A helical minibinder against a bacterial DUF3313 domain-containing protein

The starting design was an 82-residue minibinder that laid its first helix across a bacterial DUF3313 domain-containing protein, with its second helix brushing the loops alongside. All the structures and binding outcomes here were computed, and none was measured.

Target: MQRVRTTLFLAFALVNSGCLSTILGTKENKSKDYHMPAPGRGWDTIDPAEADAAYRNEKDNAILNISSTCGEERFRSLEELTKVVLRQLPDNTVSAPSRPMTIGGHPGLVTDAKGTVDGEDLDVRVAVVRSPKCIYDIILAGRKLDSSSQLAFDTALAGFSEGSKR

Starting design: QEEEEEEEEEEEEIELILYYQSRFLAIRIQFLRQELKEAEENGEDNDDTREEIRALRKRLRKREEMLEMFKELRERFERARQ

Structure prediction before any mutation:
């Protein structure tokens, strides 16, 4: 137990010294070999921040983003990955079971949840997809998601693909 | 050996937690930027929203730095094993 915390403290000290290597790791952990179409009418491309791509629907006040991780996390179960995602949503509640789904020919799991971020109510739909190469997660978020936003999410997932197409 | 496996699982879980915390912080920032844009279009000053965005960006940046540190540490351990 102390060895794990000692390792973490040493890592923090290195960051405080201001010597960060931005060359390694972060770009290599992203997938360069996938496609998901934009969700369609009413959705504009926005700054993805930490995701790979992000879109906003002004009418619905909803955000859709997709990100990828090509590391050891791809060996976790879809259920474990989904639990980790939803645990980061404060006050999260899941009223219906997660739904298994094949996405781009790969196993996936889709879950609807509610929660808060900084005191703001949030509806989310999360898809997690596991390929032999990477984990992909697609998050739809809005203060009140409706069926049109959920349909746009499902339509984008239907166009998701990894590999082969160039 | 069992203790080493538990430590590796804890480190992977922490990275994944930081990763998804960053995703939700980014989503919140994107909603606040929209609120700020709407206030500016109406000629309103919204200093509280700007300050909240700055605070969330700082939290987000710290998590990004921690993720980079964990990735570098993992790569060092992997090289040492080979």
């Amino acid at each position: 137990m102390q060895r794990v915390r000692t390792t973490l403290f040493l890592a923090f000290a290195l960051v405080n010294s201001g010597c960060l290597s931005t060359i390694l790791g972060t770009k290599e952990n992203k997938s360069k070999d996938y496609h998901m179409p934009a969700p369609g009418r009413g959705w504009d491309t926005i700054d993805p921040a930490e995701a790979d791509a992000a879109y906003r629907n002004e009418k619905d006040n909803a955000i859709l983003n997709i990100s990828s991780t090509c590391g050891e996390e791809r060996f976790r179960s879809l259920e474990e990955l989904t639990k980790v995602v939803l645990r980061q949503l404060p006050d999260n509640t899941v009223s219906a079971p997660s739904r298994p789904m094949t996405i781009g020919g790969h196993p996936g799991l889709v879950t609807d949840a509610k929660g808060t971020v900084d005191g703001e109510d949030l509806d989310v739909r999360v898809a997690v997809v596991r390929s032999p190469k990477c984990i992909y997660d697609i998050i739809l978020a809005g203060r009140k998601l409706d069926s049109s936003s959920q349909l746009a999410f499902d339509t984008a997932l239907a166009g998701f693909s990894e590999g082969s197409k160039r | 050996q069992e203790e080493e496996e538990e430590e590796e699982e804890e480190e992977e879980e922490i990275e994944l937690i930081l990763y998804y915390q960053s995703r939700f912080l980014a989503i919140r920032i994107q909603f606040l930027r929209q609120e700020l844009k709407e206030a500016e279009e109406n000629g309103e000053d919204n200093d509280d929203t700007r300050e909240e965005i700055r605070a969330l960006r700082k939290r987000l940046r710290k998590r990004e730095e921690m993720l980079e540190m964990f990735k570098e540490l993992r790569e060092r351990f992997e090289r040492a094993r080979q």

The binder's Leu16, Tyr20 and Phe24 leaned on the target helix carrying Val84, Val85 and Gln88. Its Tyr19 and Arg23 faced a polar patch on the target's strands, formed by Asn65, Ser67 and Asp137. Farther along, its Gln30 and Phe31 settled around target Ile63.

The first mutant, I27K, changed a binder isoleucine that grazed target Ile63, Asn65, Ile139 and Ala141. Per the model, binding moved sharply downward from the starting design, and no reliable pose emerged. Lysine probably put a charge over a largely hydrophobic surface, where it would shed water without finding a partner.

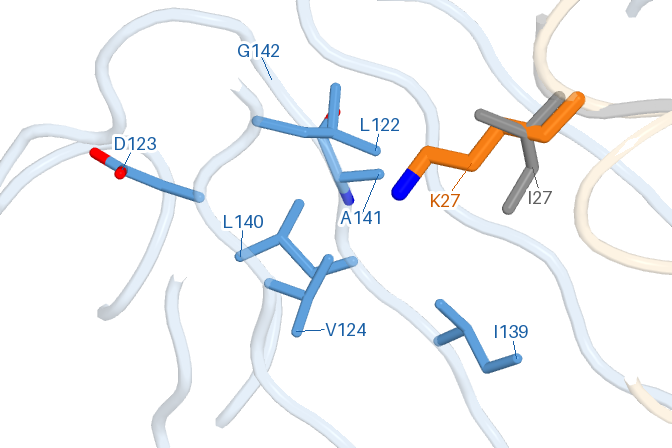
I27K laid onto the earlier pose, with the old side chain gray, the new one orange and target residues, including Val124, Ile139 and Ala141, blue. These views use one predicted model apiece and draw its polar contacts as dashes; the description keeps to bonds found in a majority of the models.

R23K replaced the binder arginine that hydrogen-bonded to target Asn65, lay against Ser67 and Ile139, and formed a salt bridge with Asp137. Predicted affinity diminished versus the running best. The mutant could not be placed with confidence, but positive charge alone was apparently insufficient, so the shape and hydrogen-bonding pattern of the tip may matter.

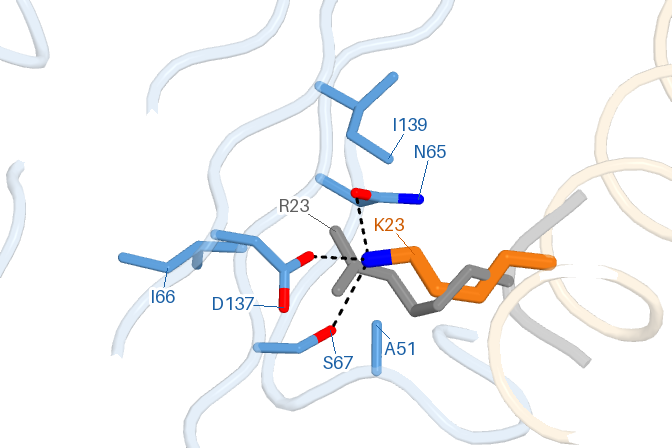
R23K beside target Asn65, Ser67 and Asp137.

R23Y changed the same arginine, together with E72Y at a binder position with no lasting target contact. By the model's reckoning, this was a weaker binder than the running best, again without a trustworthy pose. A rigid ring may fit the polar patch poorly, although neither mutation was tested alone.

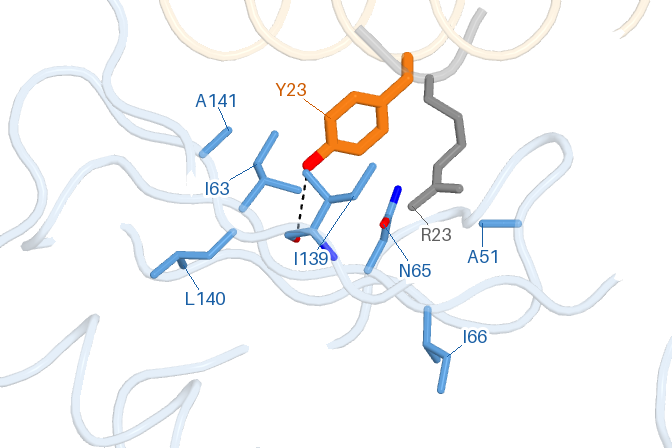
R23Y among target Ile63, Asn65 and Ile139.

E12M removed the binder glutamate that paired with target Arg76. Modelled binding moved neither up nor down to any clear degree, and the starting design stayed. Met12 rested against target Glu72 and Glu73 in a shifted pose, while binder Leu16 left target Val84. The new packing may have roughly repaid the losses.

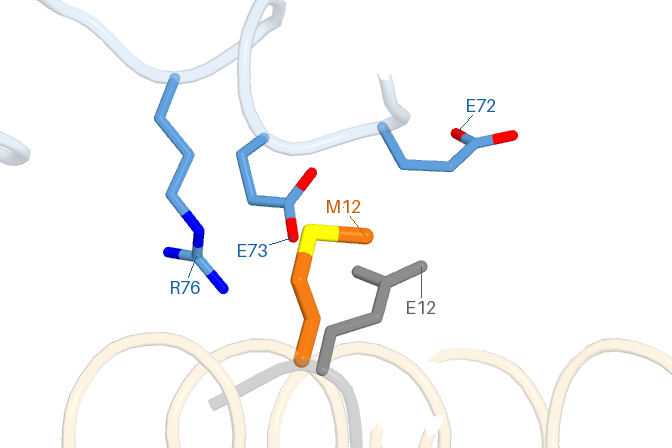
E12M near target Glu72, Glu73 and Arg76.

E64D shortened a glutamate on the binder's second helix that sat against the like-charged target Glu50. Predicted affinity was about retained, and the mutation was not kept. Asp64 stopped packing there but remained close, so any repulsion presumably persisted. Binder Tyr20 also lost its hydrogen bond to target Asp137.

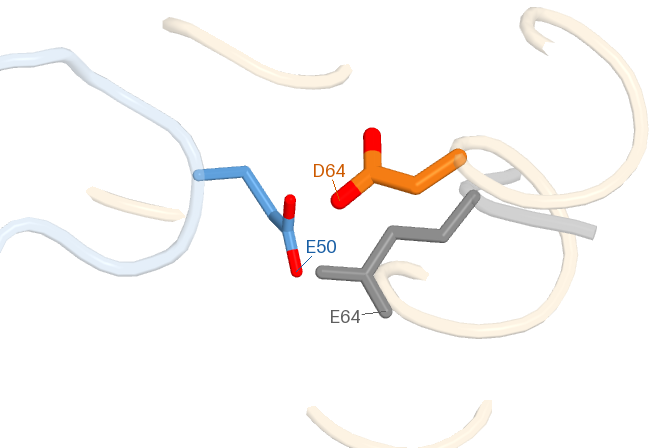
E64D next to target Glu50.

F24L replaced the binder ring that lay on target Val85, Gln88 and Leu89. The model judged this about as good a binder as the running best, which stood. Leu24 lost Val85 but still reached Gln88 and Leu89, suggesting that a smaller hydrophobic side chain could do the job.

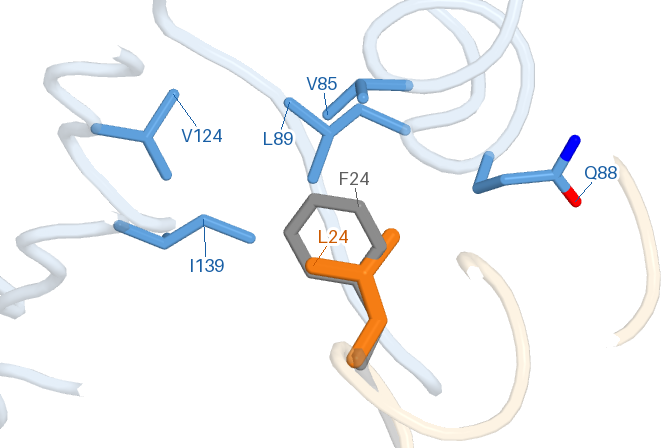
F24L against target Val85, Gln88 and Leu89.

E13D shortened the binder glutamate that formed a salt bridge with target Arg87. Per the model, binding stayed roughly level, and the glutamate remained. Asp13 found no steady partner, the pose shifted, and binder Leu16 came off target Glu73. That salt bridge was probably worth little, as is common for charges surrounded by water.

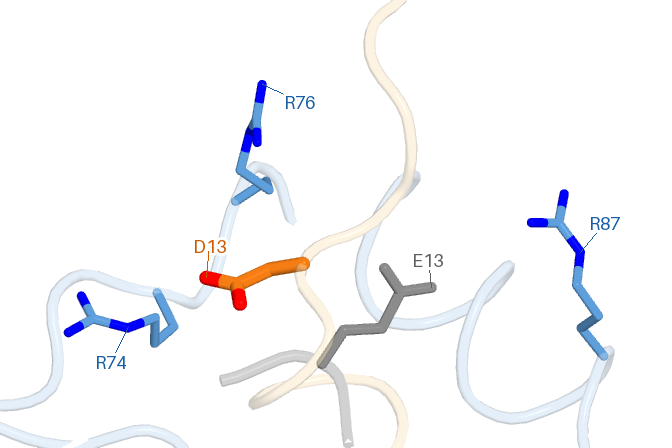
E13D with target Arg74, Arg76 and Arg87.

R28E reversed the charge of a binder residue resting on target Val117. Predicted affinity improved, and this mutant became the running best. Glu28 still touched Val117, but the binder resettled: its Ser22 hydrogen-bonded to target Glu50, its Arg23 traded target Asn65 for Thr69, and its Phe24 reached target Val124. Binder Glu52 and Glu64 also drew away from target Asp118 and Glu50. The gain seemed to come from this overall seating.

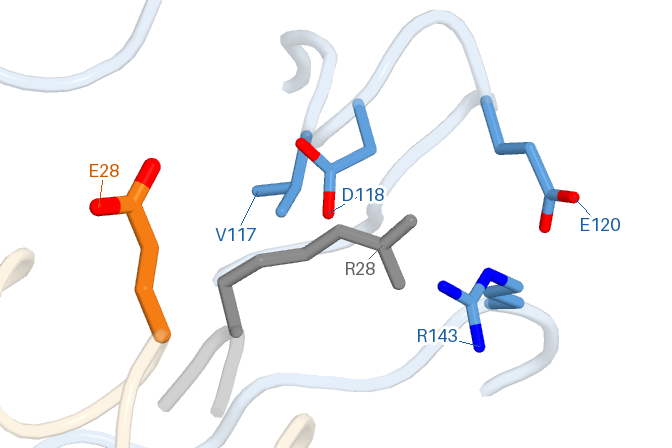
R28E near target Val117, Asp118, Glu120 and Arg143.

On that background, R74M removed a binder arginine paired with target Glu50. By the model's reckoning, the mutant bound more weakly than the running best. Met74 made no lasting contact, and in the shifted pose binder Ser22 lost its hydrogen bond to Glu50, although binder Lys71 moved against it. Binder Glu13 also approached target Glu80. Poorer charge pairing was the likely cost.

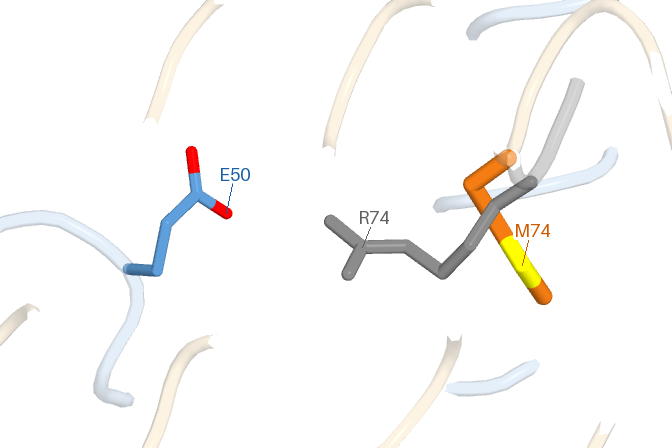
R74M beside target Glu50.

The next mutant combined E12M with L67F. Binder Glu12 by now only skimmed target Arg76, while binder Leu67 lay against target Glu50. Computed binding moved downward from the running best. Met12 packed against Arg76 with a backbone hydrogen bond, Phe67 stayed on Glu50, and the pose shifted, breaking binder Ser22's hydrogen bond. Since E12M had been neutral earlier, the bulkier ring was the likelier cause, though the backgrounds differed.

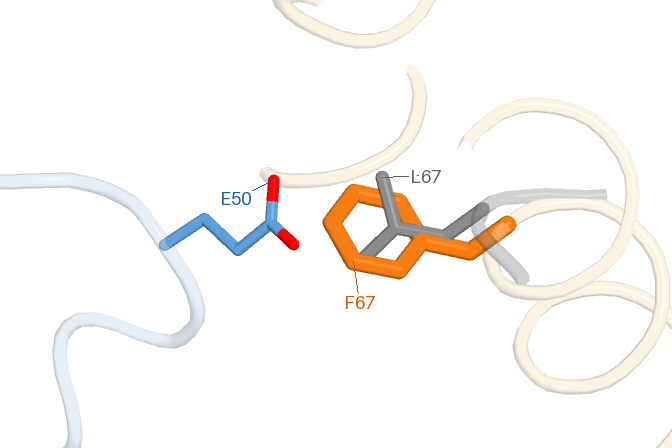
L67F by target Glu50, with the old binder laid onto the new pose.

E78Y replaced a binder glutamate that formed a salt bridge with the target's Arg74. Predicted affinity improved over the running best, and the mutation was carried forward with R28E. Tyr78 lay against target Lys27, while binder Glu28 came near the like-charged target Asp118. A ring along a lysine's hydrocarbon stem may have offered more than a peripheral ion pair.

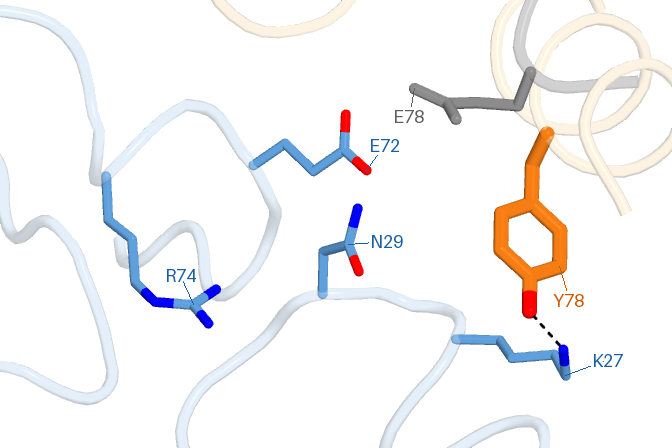
E78Y among target Lys27, Asn29, Glu72 and Arg74.

A26N enlarged a binder alanine in glancing contact with target Ala49 and Glu50. The model made this about as good a binder as the running best, so alanine stayed. In a shifted pose, Asn26 packed against target Glu50 and hydrogen-bonded to the backbone there and at Pro48. Those bonds perhaps only replaced ones previously made to water.

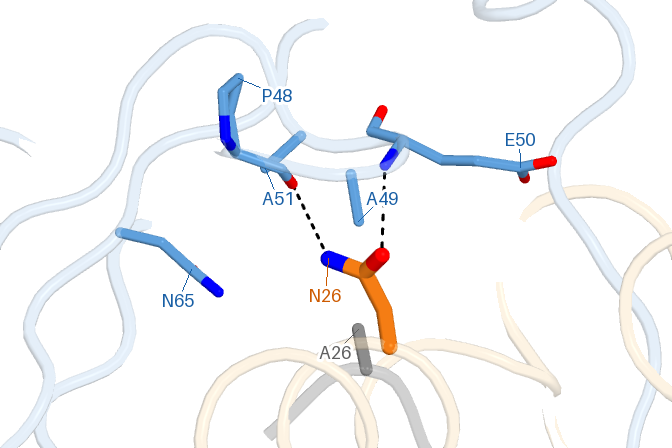
A26N along target Pro48, Ala49 and Glu50.

Q21K changed a binder glutamine that both touched and hydrogen-bonded to target Gln88. Per the model, binding moved upward, and Q21K joined the running best. Lys21 made the same contacts, so the local picture did not explain the gain. The pose shift may have helped, as binder Tyr19 gained hydrogen bonds to target Ser67 and the Ser68 backbone. Against that, binder Ser22, Arg23 and Glu35 lost polar links to target Glu50, Thr69 and Arg143, respectively.

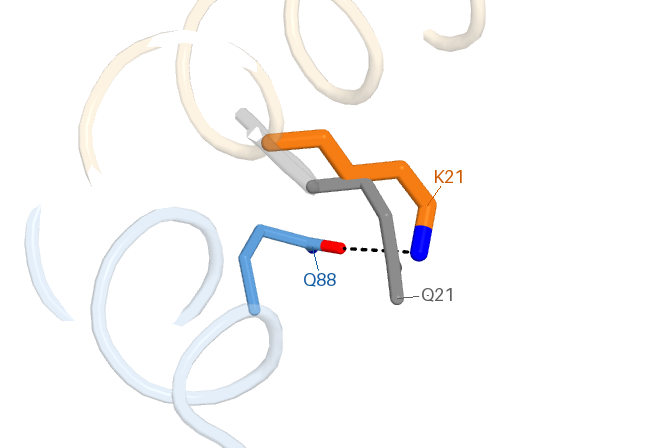
Q21K next to target Gln88.

Q30L replaced the binder glutamine that lay on target Ile46 and Ile63 and hydrogen-bonded to the backbone of Asp47. Predicted affinity was greatly diminished versus the running best. Leu30 kept the packing but lost the hydrogen bond, and binder Glu12, Glu13 and Leu16 lost contacts far along the helix. The amide probably anchored the helix to the target loop, which leucine cannot do.

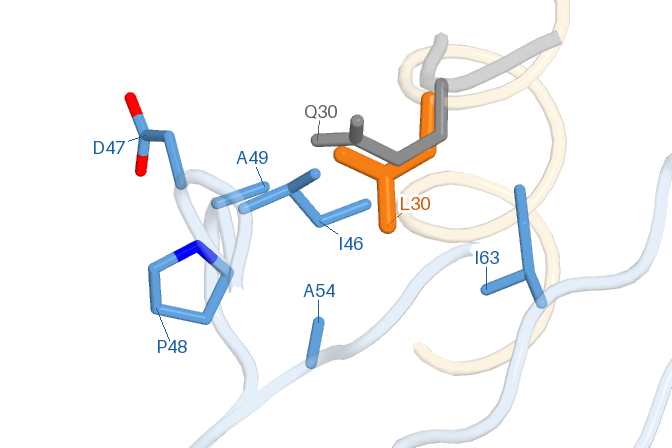
Q30L among target Ile46, Asp47, Pro48 and Ile63.

I17A and R23Q came together. Binder Ile17 only brushed target Val84 and Gln88, whereas binder Arg23 engaged target Asn65, Ser67, Ile139 and Asp137, the last through a salt bridge. By the model's reckoning, this was a stronger binder than the running best, and both mutations were kept. Ala17 remained marginal, and Gln23 hydrogen-bonded to target Ser67, which binder Tyr19 released. Binder Tyr20 and Gln30 gained hydrogen bonds to target Asp137 and Asn65, while binder Lys21 lost its bond to target Gln88. A compact amide may have let its neighbours satisfy the polar patch, but the credit could not be divided between the mutations.

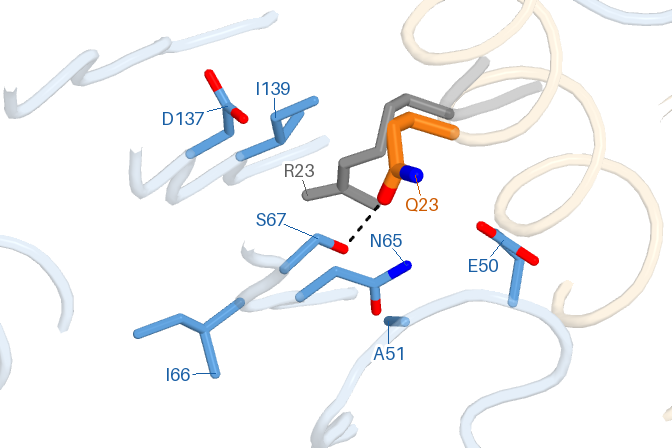
R23Q facing target Asn65, Ser67 and Asp137.

F24V was paired with R59A. Binder Phe24 then touched target Val85, Gln88, Leu89, Val124 and Ile139, and binder Arg59 paired with target Asp118. Modelled binding moved neither up nor down appreciably, and neither mutation was kept. Val24 held only Gln88 and Leu89, and Ala59 hardly reached Asp118. New packing of binder Tyr20 on target Leu81 and binder Phe31 on target Gly142 may have compensated.

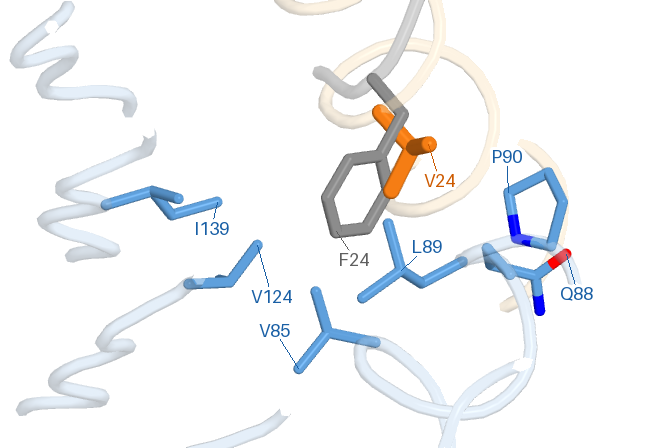
F24V near target Val85, Gln88, Leu89 and Val124.

The best design overall therefore carried I17A, Q21K, R23Q, R28E and E78Y. It was predicted to bind far better than the start, with a confidently modelled interface.

Final design: QEEEEEEEEEEEEIELALYYKSQFLAIEIQFLRQELKEAEENGEDNDDTREEIRALRKRLRKREEMLEMFKELRERFYRARQ

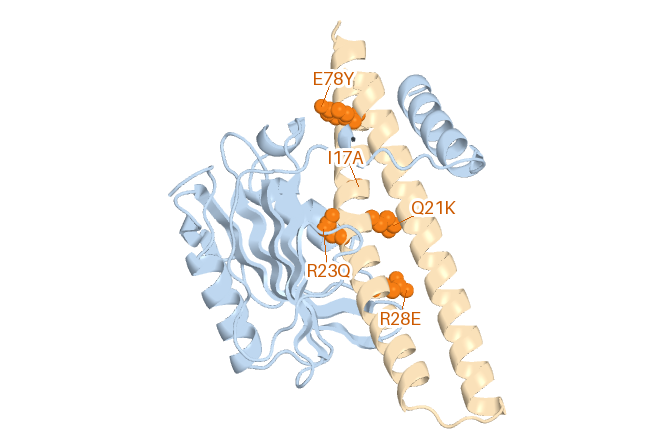
The whole final complex, with the target pale blue, the binder pale orange and the side chains that differ from the start as orange spheres.

Taken together, the predictions favored a first helix that matched hydrophobic and polar patches in turn. Binder Leu16, Tyr20 and Phe24 covered the target helix around Val84 and Val85, while binder Ile27 and Phe31 covered the strand surface around target Ile139, Ala141 and Ile63. Position 24 tolerated smaller hydrophobic side chains, but lysine at position 27 was strongly disfavored, however light the original contact looked.

At the polar sites, they favored well-placed hydrogen bonds: binder Tyr19 and Tyr20 to target Asp137, and binder Gln30 to the backbone of the target's Asp47 loop, where leucine was a very poor substitute. Binder position 23 did best as glutamine, alongside Ala17, so its salt bridge appeared dispensable. Lysine there fared worse than arginine, as did the double mutant containing tyrosine.

Around the rim, the predictions favored Lys21, Glu28 and Tyr78 on the binder, with the tyrosine finally resting on target Asn29. They also favored keeping the binder's Arg74 and, less certainly, Leu67 beside target Glu50. The changes most worth avoiding were a charge over the hydrophobic strand surface and the loss of the amide at binder position 30.